# Mutating a nanobody against an ABM domain-containing protein

The target is an ABM domain-containing protein from Actinomycetes.

Target sequence: MSVIVSVKIFGDTNVFTRSLEERADEYREISGRGRAQGAIHHQFAVGDGFILVIDEWESAAAFEKFFSDPELNAFIGSVGGDPNAAPEITVGESIDSPDKF

Starting nanobody, numbered sequentially along the chain: DVQLVESGGGLVQAGGSLRLSCAASGFTFKLIAEYWGRQAPGKGREWVSGIDGDGDVTAYASSVKGRFTISRDNAKNTLYLQMNNLKPEDTALYYCARQDMDNDESKTYWGQGTQVTVSS

Backbone model:
């Protein structure tokens, strides 16, 4: 029913992490729009040269429509996203398992 | 696979106009988004404009807003950039990019670029 979405965004992780504090209101506005359009869960993780976005969405179609917004693409670039490396997206259906928590 | 070929670049005087095209050919997946970028001599790549897969939502870099218009003709699988009131600082190699979804994974394609030179 719902989907789990992984987005791997390559770029300057120092610029990104500073932007979480410096541009917090923009992040809240974006997540608010996402929640209104079917986002269920949203979090970041930072790696070496990339940010990992782990989301849950009501459907793949809802995520794809939201992520297609060119203003979101521009925002990612402005917070450290590498213009030479497109985000890598993977989507899977959420399933139950006995070890889920 | 998808090939993207830009055209429409050239030499133009400041204040002039050009229309760039980016034709996609080959087997395509579900279109998520397309955008134009540019690279001026000795500089990094700059995002210029983007359009969603439906063609309904557009966005522009502040340096070009009001002067450039992005559009797409889905029947021809072609992306356009109408550039008006061109300035010498718009001189760059302009390239298009296309992001598709192949089932549950993204695919991204880039064109080779078309040169735009704006003389003062």
């Amino acid at each position: 029913m719902s989907v789990i979405v992984s987005v791997k965004i390559f770029g300057d992780t120092n610029v990104f992490t500073r932007s979480l504090e410096e541009r917090a209101d923009e992040y809240r506005e974006i997540s608010g729009r996402g929640r209104a359009q079917g986002a269920i869960h949203h979090q970041f993780a930072v790696g070496d040269g990339f940010i990992l976005v782990i989301d849950e969405w009501e459907s793949a179609a809802a995520f794809e429509k939201f992520f297609s917004d060119p203003e979101l693409n521009a925002f990612i670039g402005s917070v450290g996203g590498d213009p030479n490396a497109a985000p890598e997206i993977t989507v899977g259906e959420s399933i139950d398992s006995p070890d889920k928590f | 696979d998808v090939q993207l070929v830009e055209s429409g670049g050239g030499l133009v005087q400041a204040g002039g106009s050009l229309r760039l095209s980016c034709a996609a050919s080959g087997f395509t997946f579900k279109l998520i988004a397309e955008y134009w970028g540019r690279q001026a001599p000795g500089k990094g790549r700059e995002w210029v404009s983007g359009i969603d897969g439906d063609g309904d939502v557009t966005a522009y870099a502040s340096s070009v807003k009001g002067r450039f218009t992005i559009s797409r003709d889905n029947a021809k699988n072609t992306l356009y950039l109408q550039m008006n009131n061109l300035k010498p600082e718009d001189t760059a190699l302009y390239y298009c990019a296309r992001q598709d979804m192949d089932n549950d994974e993204s695919k991204t394609y880039w064109g080779q670029g078309t040169q735009v030179t704006v003389s003062s």

All structures and changes in binding described here are predictions, not measurements.

## A to Q at position 59, Q to Y at 99, E to Y at 105

Predicted binding is greatly reduced, and the starting nanobody remains the incumbent, the best design so far. Its A59, in CDR2, rests against target P70 and E71. In CDR3, Q99 grazes target F67, P87 and I89, and E105 grazes target I89 and T90. The mutant cannot be placed with confidence, so its contacts are unknown. All three side chains grow, which makes crowding a plausible cause.

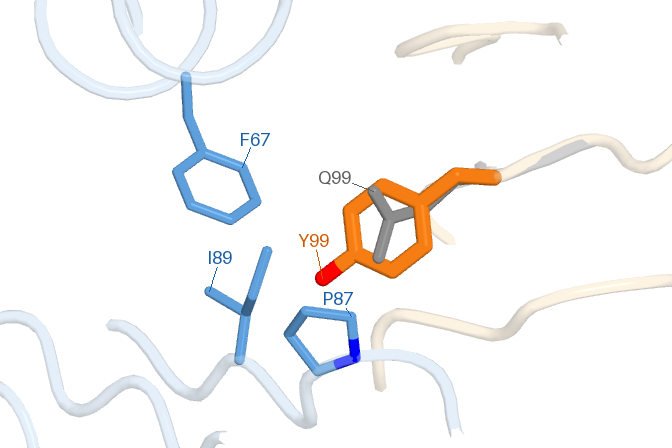
Q to Y at position 99, overlaid on the incumbent's pose, with the old side chain gray, the new one orange, and target F67, P87 and I89 blue. Throughout, dashed lines are the polar contacts of just the one model drawn; a bond that most other predictions lack is treated as absent in the text.

## V to T at position 57, E to S at 105

This mutant is inferior by the score. Binder T57 meets target P70 as valine does, and position 105 stays at the fringe of target I89 and T90, but binder D104 loses its packing against target V91. Threonine swaps a methyl for a hydroxyl, which may suit the nonpolar proline ring less well.

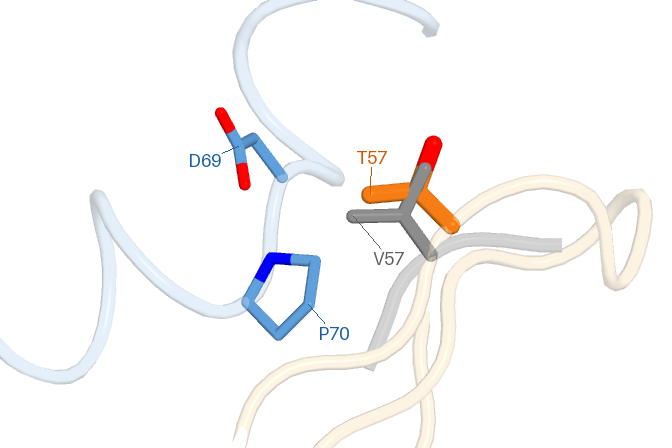
V to T at position 57, beside target D69 and P70.

## Y to L at position 35, A to F at 59

The modelled interface deteriorates sharply. In the incumbent, Y35 of CDR1 only brushes target N73, while A59 lies against target P70 and E71. No reliable placement emerges for the mutant. A phenyl ring may not fit where a methyl sits, though losing the tyrosine could also matter.

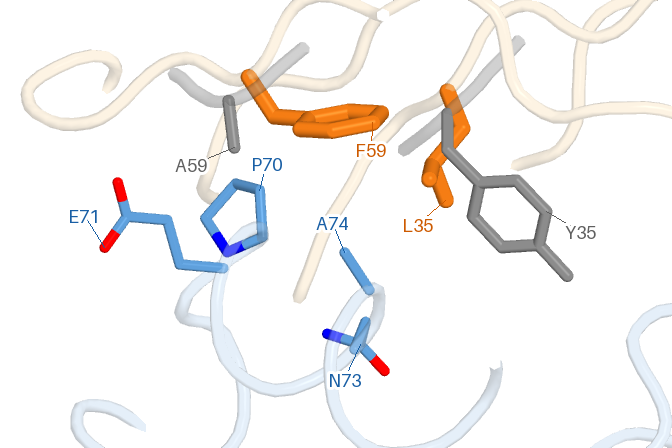
A to F at position 59 and Y to L at 35, with target P70, E71, N73 and A74.

## V to A at position 57, A to V at 59, D to E at 104

By the model, this mutant is far less likely to bind. The incumbent's V57 and A59 both touch target P70, and its D104 forms a backbone hydrogen bond with target V91. The mutant's binding geometry is uncertain, but shrinking one side chain while enlarging the other may spoil the fit around the proline.

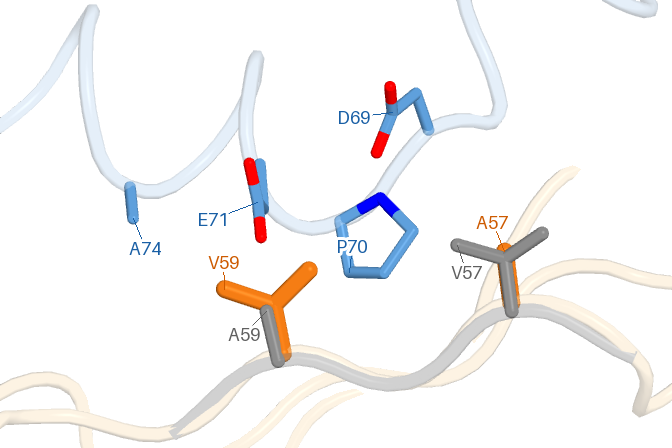
A to V at position 59 and V to A at 57, overlaid on the incumbent's pose near target P70 and E71.

## Y to T at position 35, S to Y at 106

The mutant is far inferior by the score. Binder Y35 has only a glancing contact with target N73, whereas S106 lies against target I89 and hydrogen-bonds to its backbone through both main chain and side chain. The new contacts are unresolved, but tyrosine's hydroxyl probably sits too far out to replace serine's.

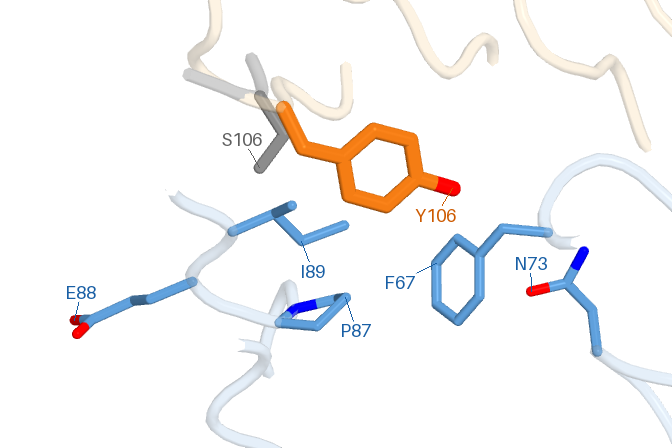
S to Y at position 106, with target F67, P87, E88 and I89.

## I to A at position 51, D to E at 104

Predicted binding is reduced. The incumbent's I51 scarcely reaches target P70, and its D104 both touches target V91 and pairs with its backbone. Glutamate keeps the charge, and alanine may weaken the nanobody's internal packing, but without a dependable model of the complex the contacts offer no explanation.

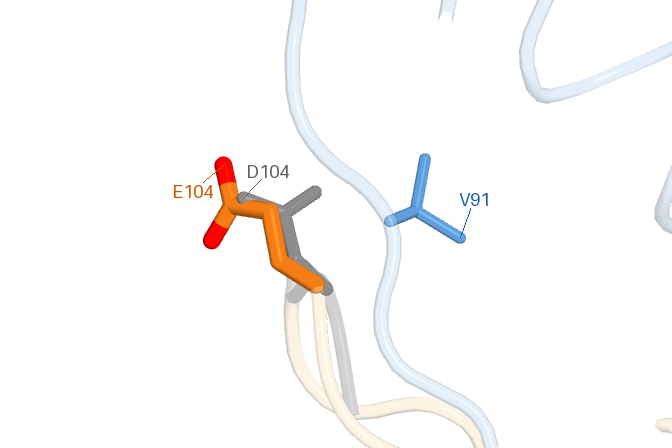
D to E at position 104, beside target V91.

## G to M at position 50, V to L at 57, A to H at 59

The modelled interface deteriorates severely. All three original binder residues gather around target P70, G50 only just reaching it, and A59 also meets target E71. The model finds no convincing arrangement for the mutant. Three larger side chains may hold CDR2 away from this target helix.

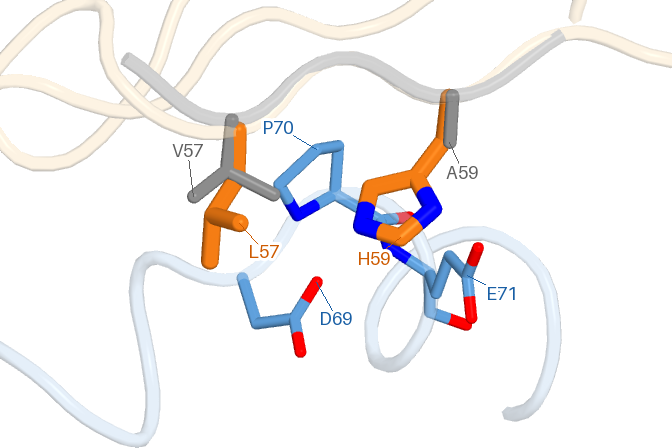
A to H at position 59 and V to L at 57, overlaid on the incumbent's pose near target D69, P70 and E71.

## K to R at position 30, V to W at 57

Predicted binding is improved, and both mutations pass into a new incumbent. Binder R30 keeps lysine's salt bridge to target E64. Where valine touches only target P70, W57 spreads across K65, D69 and P70, although binder I32 loses contact with target E64. The broad indole ring plausibly helps by covering more surface, but its effect cannot be separated from arginine's.

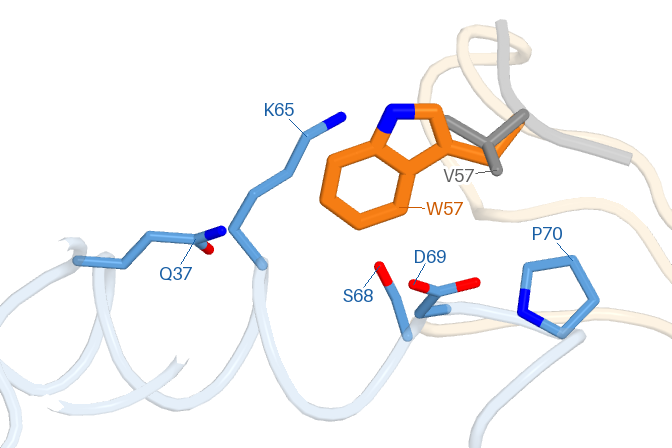
V to W at position 57, with target K65, D69 and P70.

## D to N at position 52, W to K at 57, D to G at 104

This mutant is superior by the score and becomes the incumbent. Binder N52 stays against target S68 but gives up a salt bridge to K65. Binder K57 also leaves target K65, keeps P70 and forms a salt bridge with D69. G104 retains the backbone bond to target V91 without the packing. Binder Y35 and W47 lose their contacts with target N73.

So many losses make the gain hard to explain by contacts alone. Removing two negative charges and adding a positive one may suit this acidic target surface.

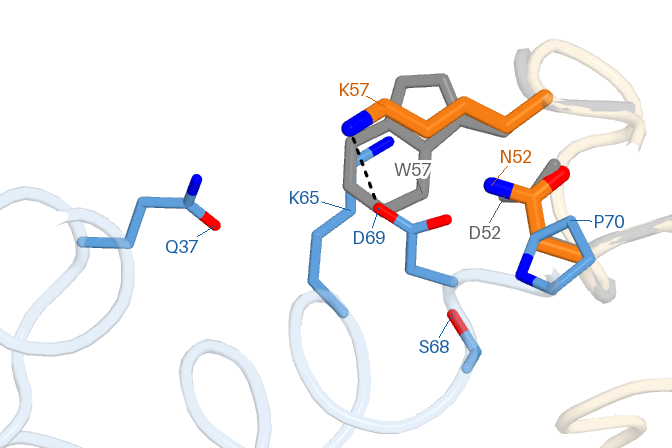
W to K at position 57 and D to N at 52, with target K65, S68, D69 and P70.

## K to T at position 57, S to M at 106

The model rates this mutant less likely to bind. Binder T57 still touches target P70 but cannot form the salt bridge to D69. M106 reaches target F67 and keeps the main-chain bond to I89, while losing serine's side-chain bond.

Elsewhere, binder W47 regains its hydrogen bond to target N73, but Q99, M101 and W110 lose contacts with target P87, I89 and N84, respectively. The added contacts apparently do not repay the losses.

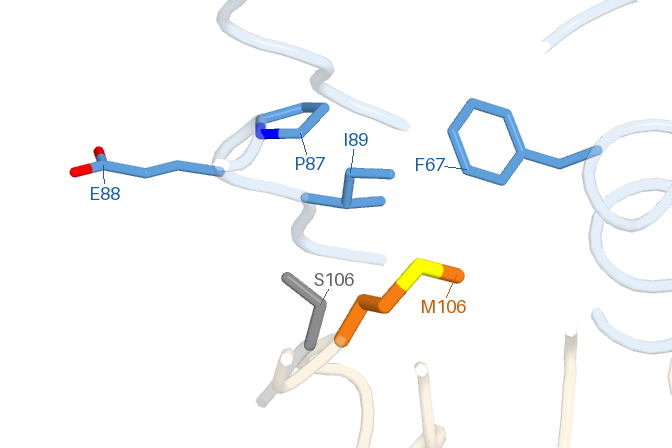
S to M at position 106, with target F67, P87 and I89.

## M to L at position 101, E to R at 105

Predicted binding falls steeply. Binder M101 spans target E64 and I89, whereas the shorter, branched leucine reaches only E64. R105 abandons glutamate's hydrogen bond and packing with target T90 and merely skims I89. Both mutations may loosen CDR3 from the target strand. Binder R45 also loses target P83, and binder D56 loses its salt bridge to target K65.

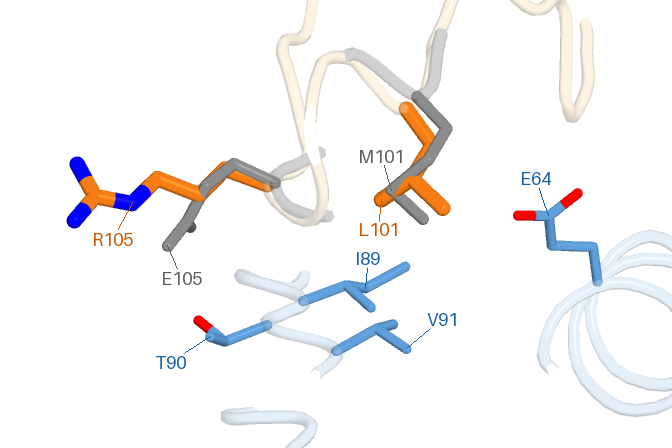
M to L at position 101 and E to R at 105, with target E64, I89 and T90.

## A to H at position 33, A to I at 59, G to W at 104

The mutant is inferior by the score. Binder H33 trades alanine's contact with target S68 for F67 and a hydrogen bond to N73. I59 keeps target P70 and E71, and W104 adds target G92 and E93 to its backbone bond with V91. Binder I32 and M101 newly touch target F67 and V91, respectively.

However, binder R45, W47 and D56 lose their respective contacts with target P83, A74 and K65. The extra bulk may shift the nanobody, buying local contacts at the expense of established ones.

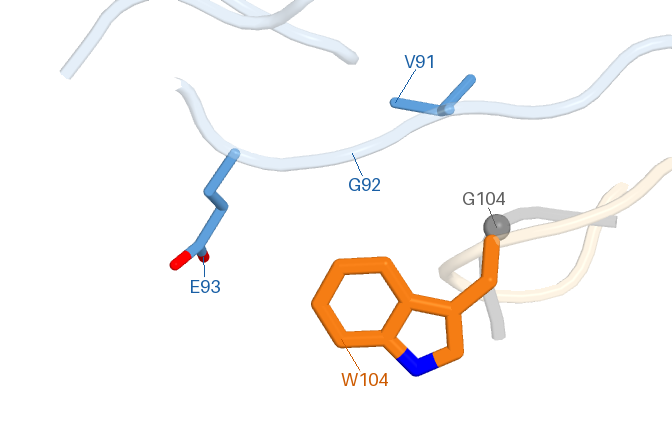
G to W at position 104, with target V91, G92 and E93.

## I to V at position 32, G to R at 50

Here the modelled interface deteriorates greatly. Binder I32 rests on target S68, which the shorter valine hardly reaches. R50 presses against target P70 and N73 where glycine makes almost no contact. Meanwhile, binder R45 loses target P83 and N84, and A59 loses target E71, suggesting that the new arginine acts as a wedge.

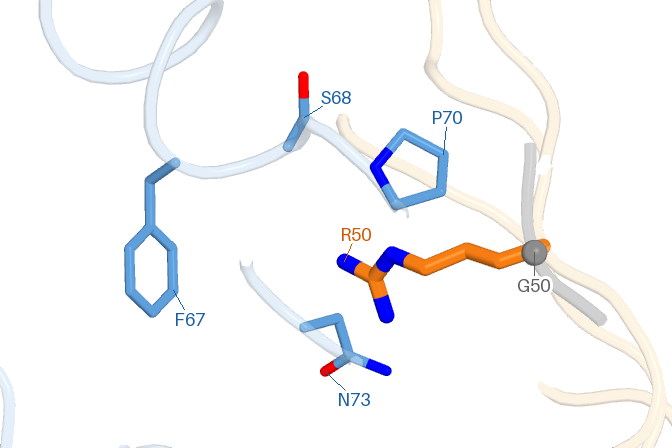
G to R at position 50, with target F67, S68, P70 and N73.

## R to K at position 30, I to A at 32, G to A at 104

This mutant is much less likely to bind, by the model. It alters the binder's salt-bridge partner for target E64, its packing against S68 and its backbone partner for V91, and yields no trustworthy complex. Lysine makes that salt bridge in the starting design, so lost bulk at 32 or lost flexibility at 104 may matter more.

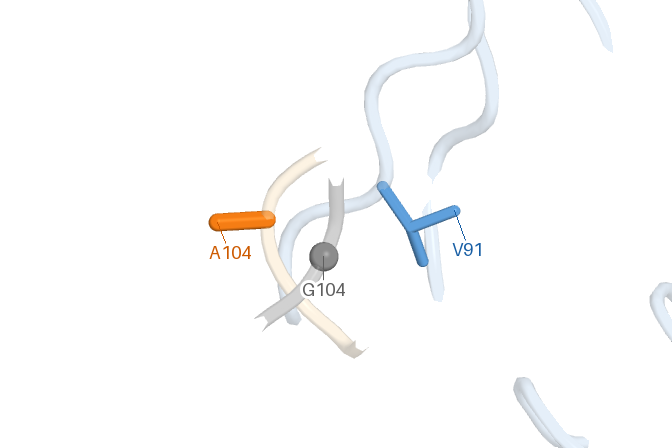
G to A at position 104, beside target V91.

## R to K at position 30, K to V at 57, M to K at 101

Predicted binding is sharply reduced. The incumbent's R30 and K57 form salt bridges with target E64 and D69, and its M101 touches E64 and I89. Where the mutant sits is unclear. Valine cannot pair with a charge, and lysine at 101, though complementary to target E64, may be poorly tolerated beside nonpolar I89.

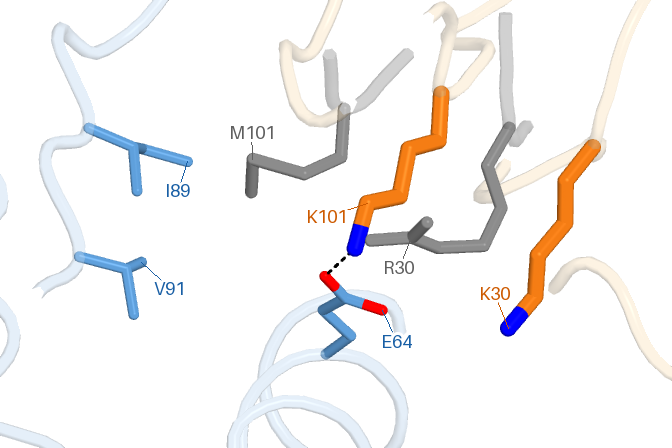
M to K at position 101 and R to K at 30, with target E64, I89 and V91.

## I to L at position 32, K to W at 57

The modelled interface improves, making this mutant the incumbent. Binder L32 keeps target S68 and adds E64. W57 exchanges the salt bridge for broad contact with target K65, D69 and P70, and binder W47 now touches P70 too. Closer shape matching is a plausible cause. Tryptophan and lysine have each replaced the other in a superior mutant, always alongside other mutations, so neither is shown to be better alone.

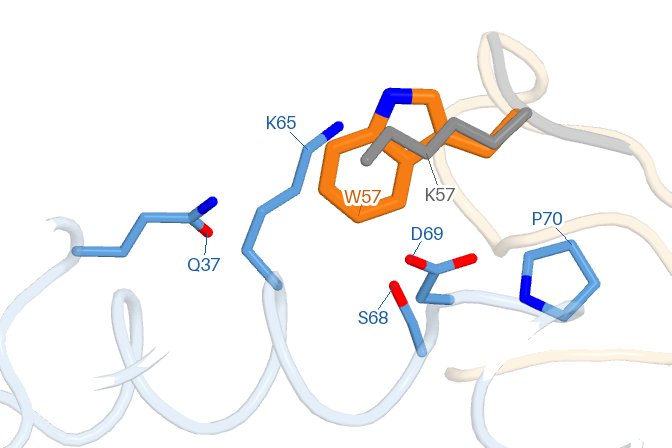
K to W at position 57, with target K65, D69 and P70.

## G to A at position 50, I to V at 51, E to S at 105

By the score, this mutant is far inferior. Binder A50 sits closer against target P70 than glycine does, but W47 loses that contact and V51 has no consistent target partner. S105 drops the hydrogen bond and packing with target T90. Serine may be too short, and even a methyl at 50 may disturb the fit around the proline.

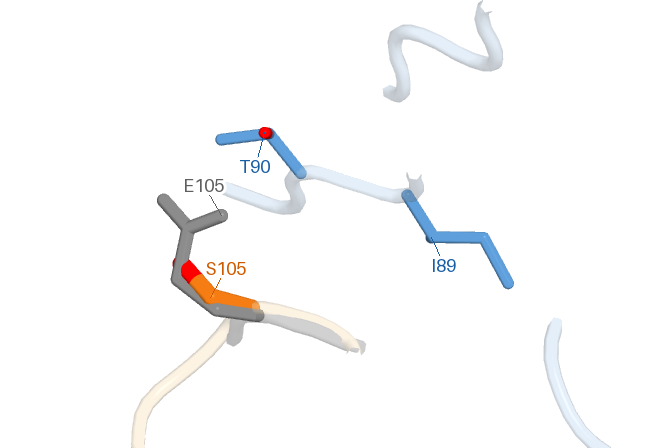
E to S at position 105, with target I89 and T90.

## I to M at position 51, N to Y at 52, T to V at 108

Predicted binding is greatly reduced. In the incumbent, I51 grazes target P70, N52 lies against target S68, and T108 against target A86. The mutant's position is too uncertain to read contacts from. Tyrosine adds the most bulk and may crowd the target helix.

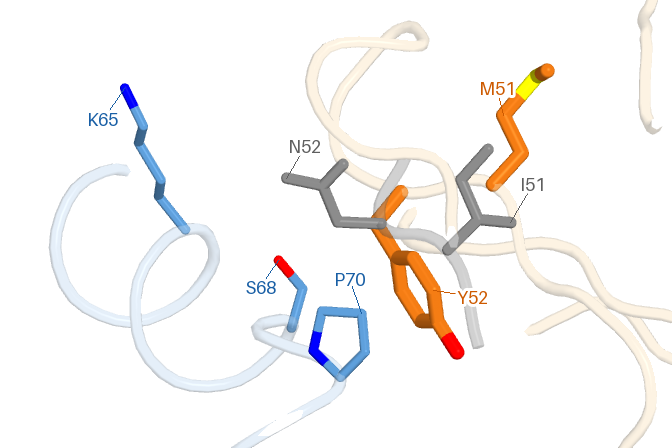
N to Y at position 52 and I to M at 51, with target K65, S68 and P70.

## The final design and what the target wants

The overall best design carries K to R at position 30, I to L at 32, D to N at 52, V to W at 57 and D to G at 104. It is far superior to the start by the score, and its interface is predicted with confidence.

Final sequence: DVQLVESGGGLVQAGGSLRLSCAASGFTFRLLAEYWGRQAPGKGREWVSGINGDGDWTAYASSVKGRFTISRDNAKNTLYLQMNNLKPEDTALYYCARQDMDNGESKTYWGQGTQVTVSS

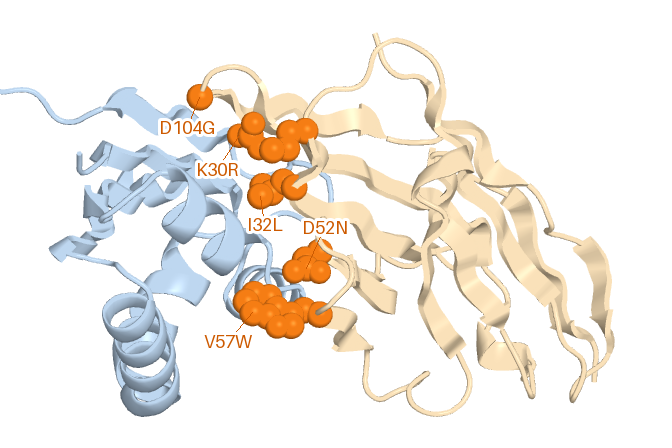
The final complex, with the target pale blue, the binder pale orange and side chains that differ from the start as orange spheres.

Along the target's helical region, the predictions favor a positive binder residue at 30 for E64, aspartates at 54 and 56 for K65, and leucine at 32 and asparagine at 52 against S68. Position 57 suits either tryptophan, covering target K65, D69 and P70, or lysine, pairing with D69. The binder's framework contributes too, with W47 meeting target P70, N73 and A74, and R45 meeting P83 and N84.

Along the target's strand, they favor backbone pairing from binder G104 and S106 to V91 and I89. This is supported by a flexible, nonpolar methionine at 101 against target I89 and a glutamate at 105 hydrogen-bonding to target T90.

The predictions disfavor anything larger than glycine at binder position 50 or alanine at 59, smaller side chains at 32, bulk at 106, and replacement of M101 or E105. Every mutant combines several mutations, so these preferences are inferred from recurring patterns.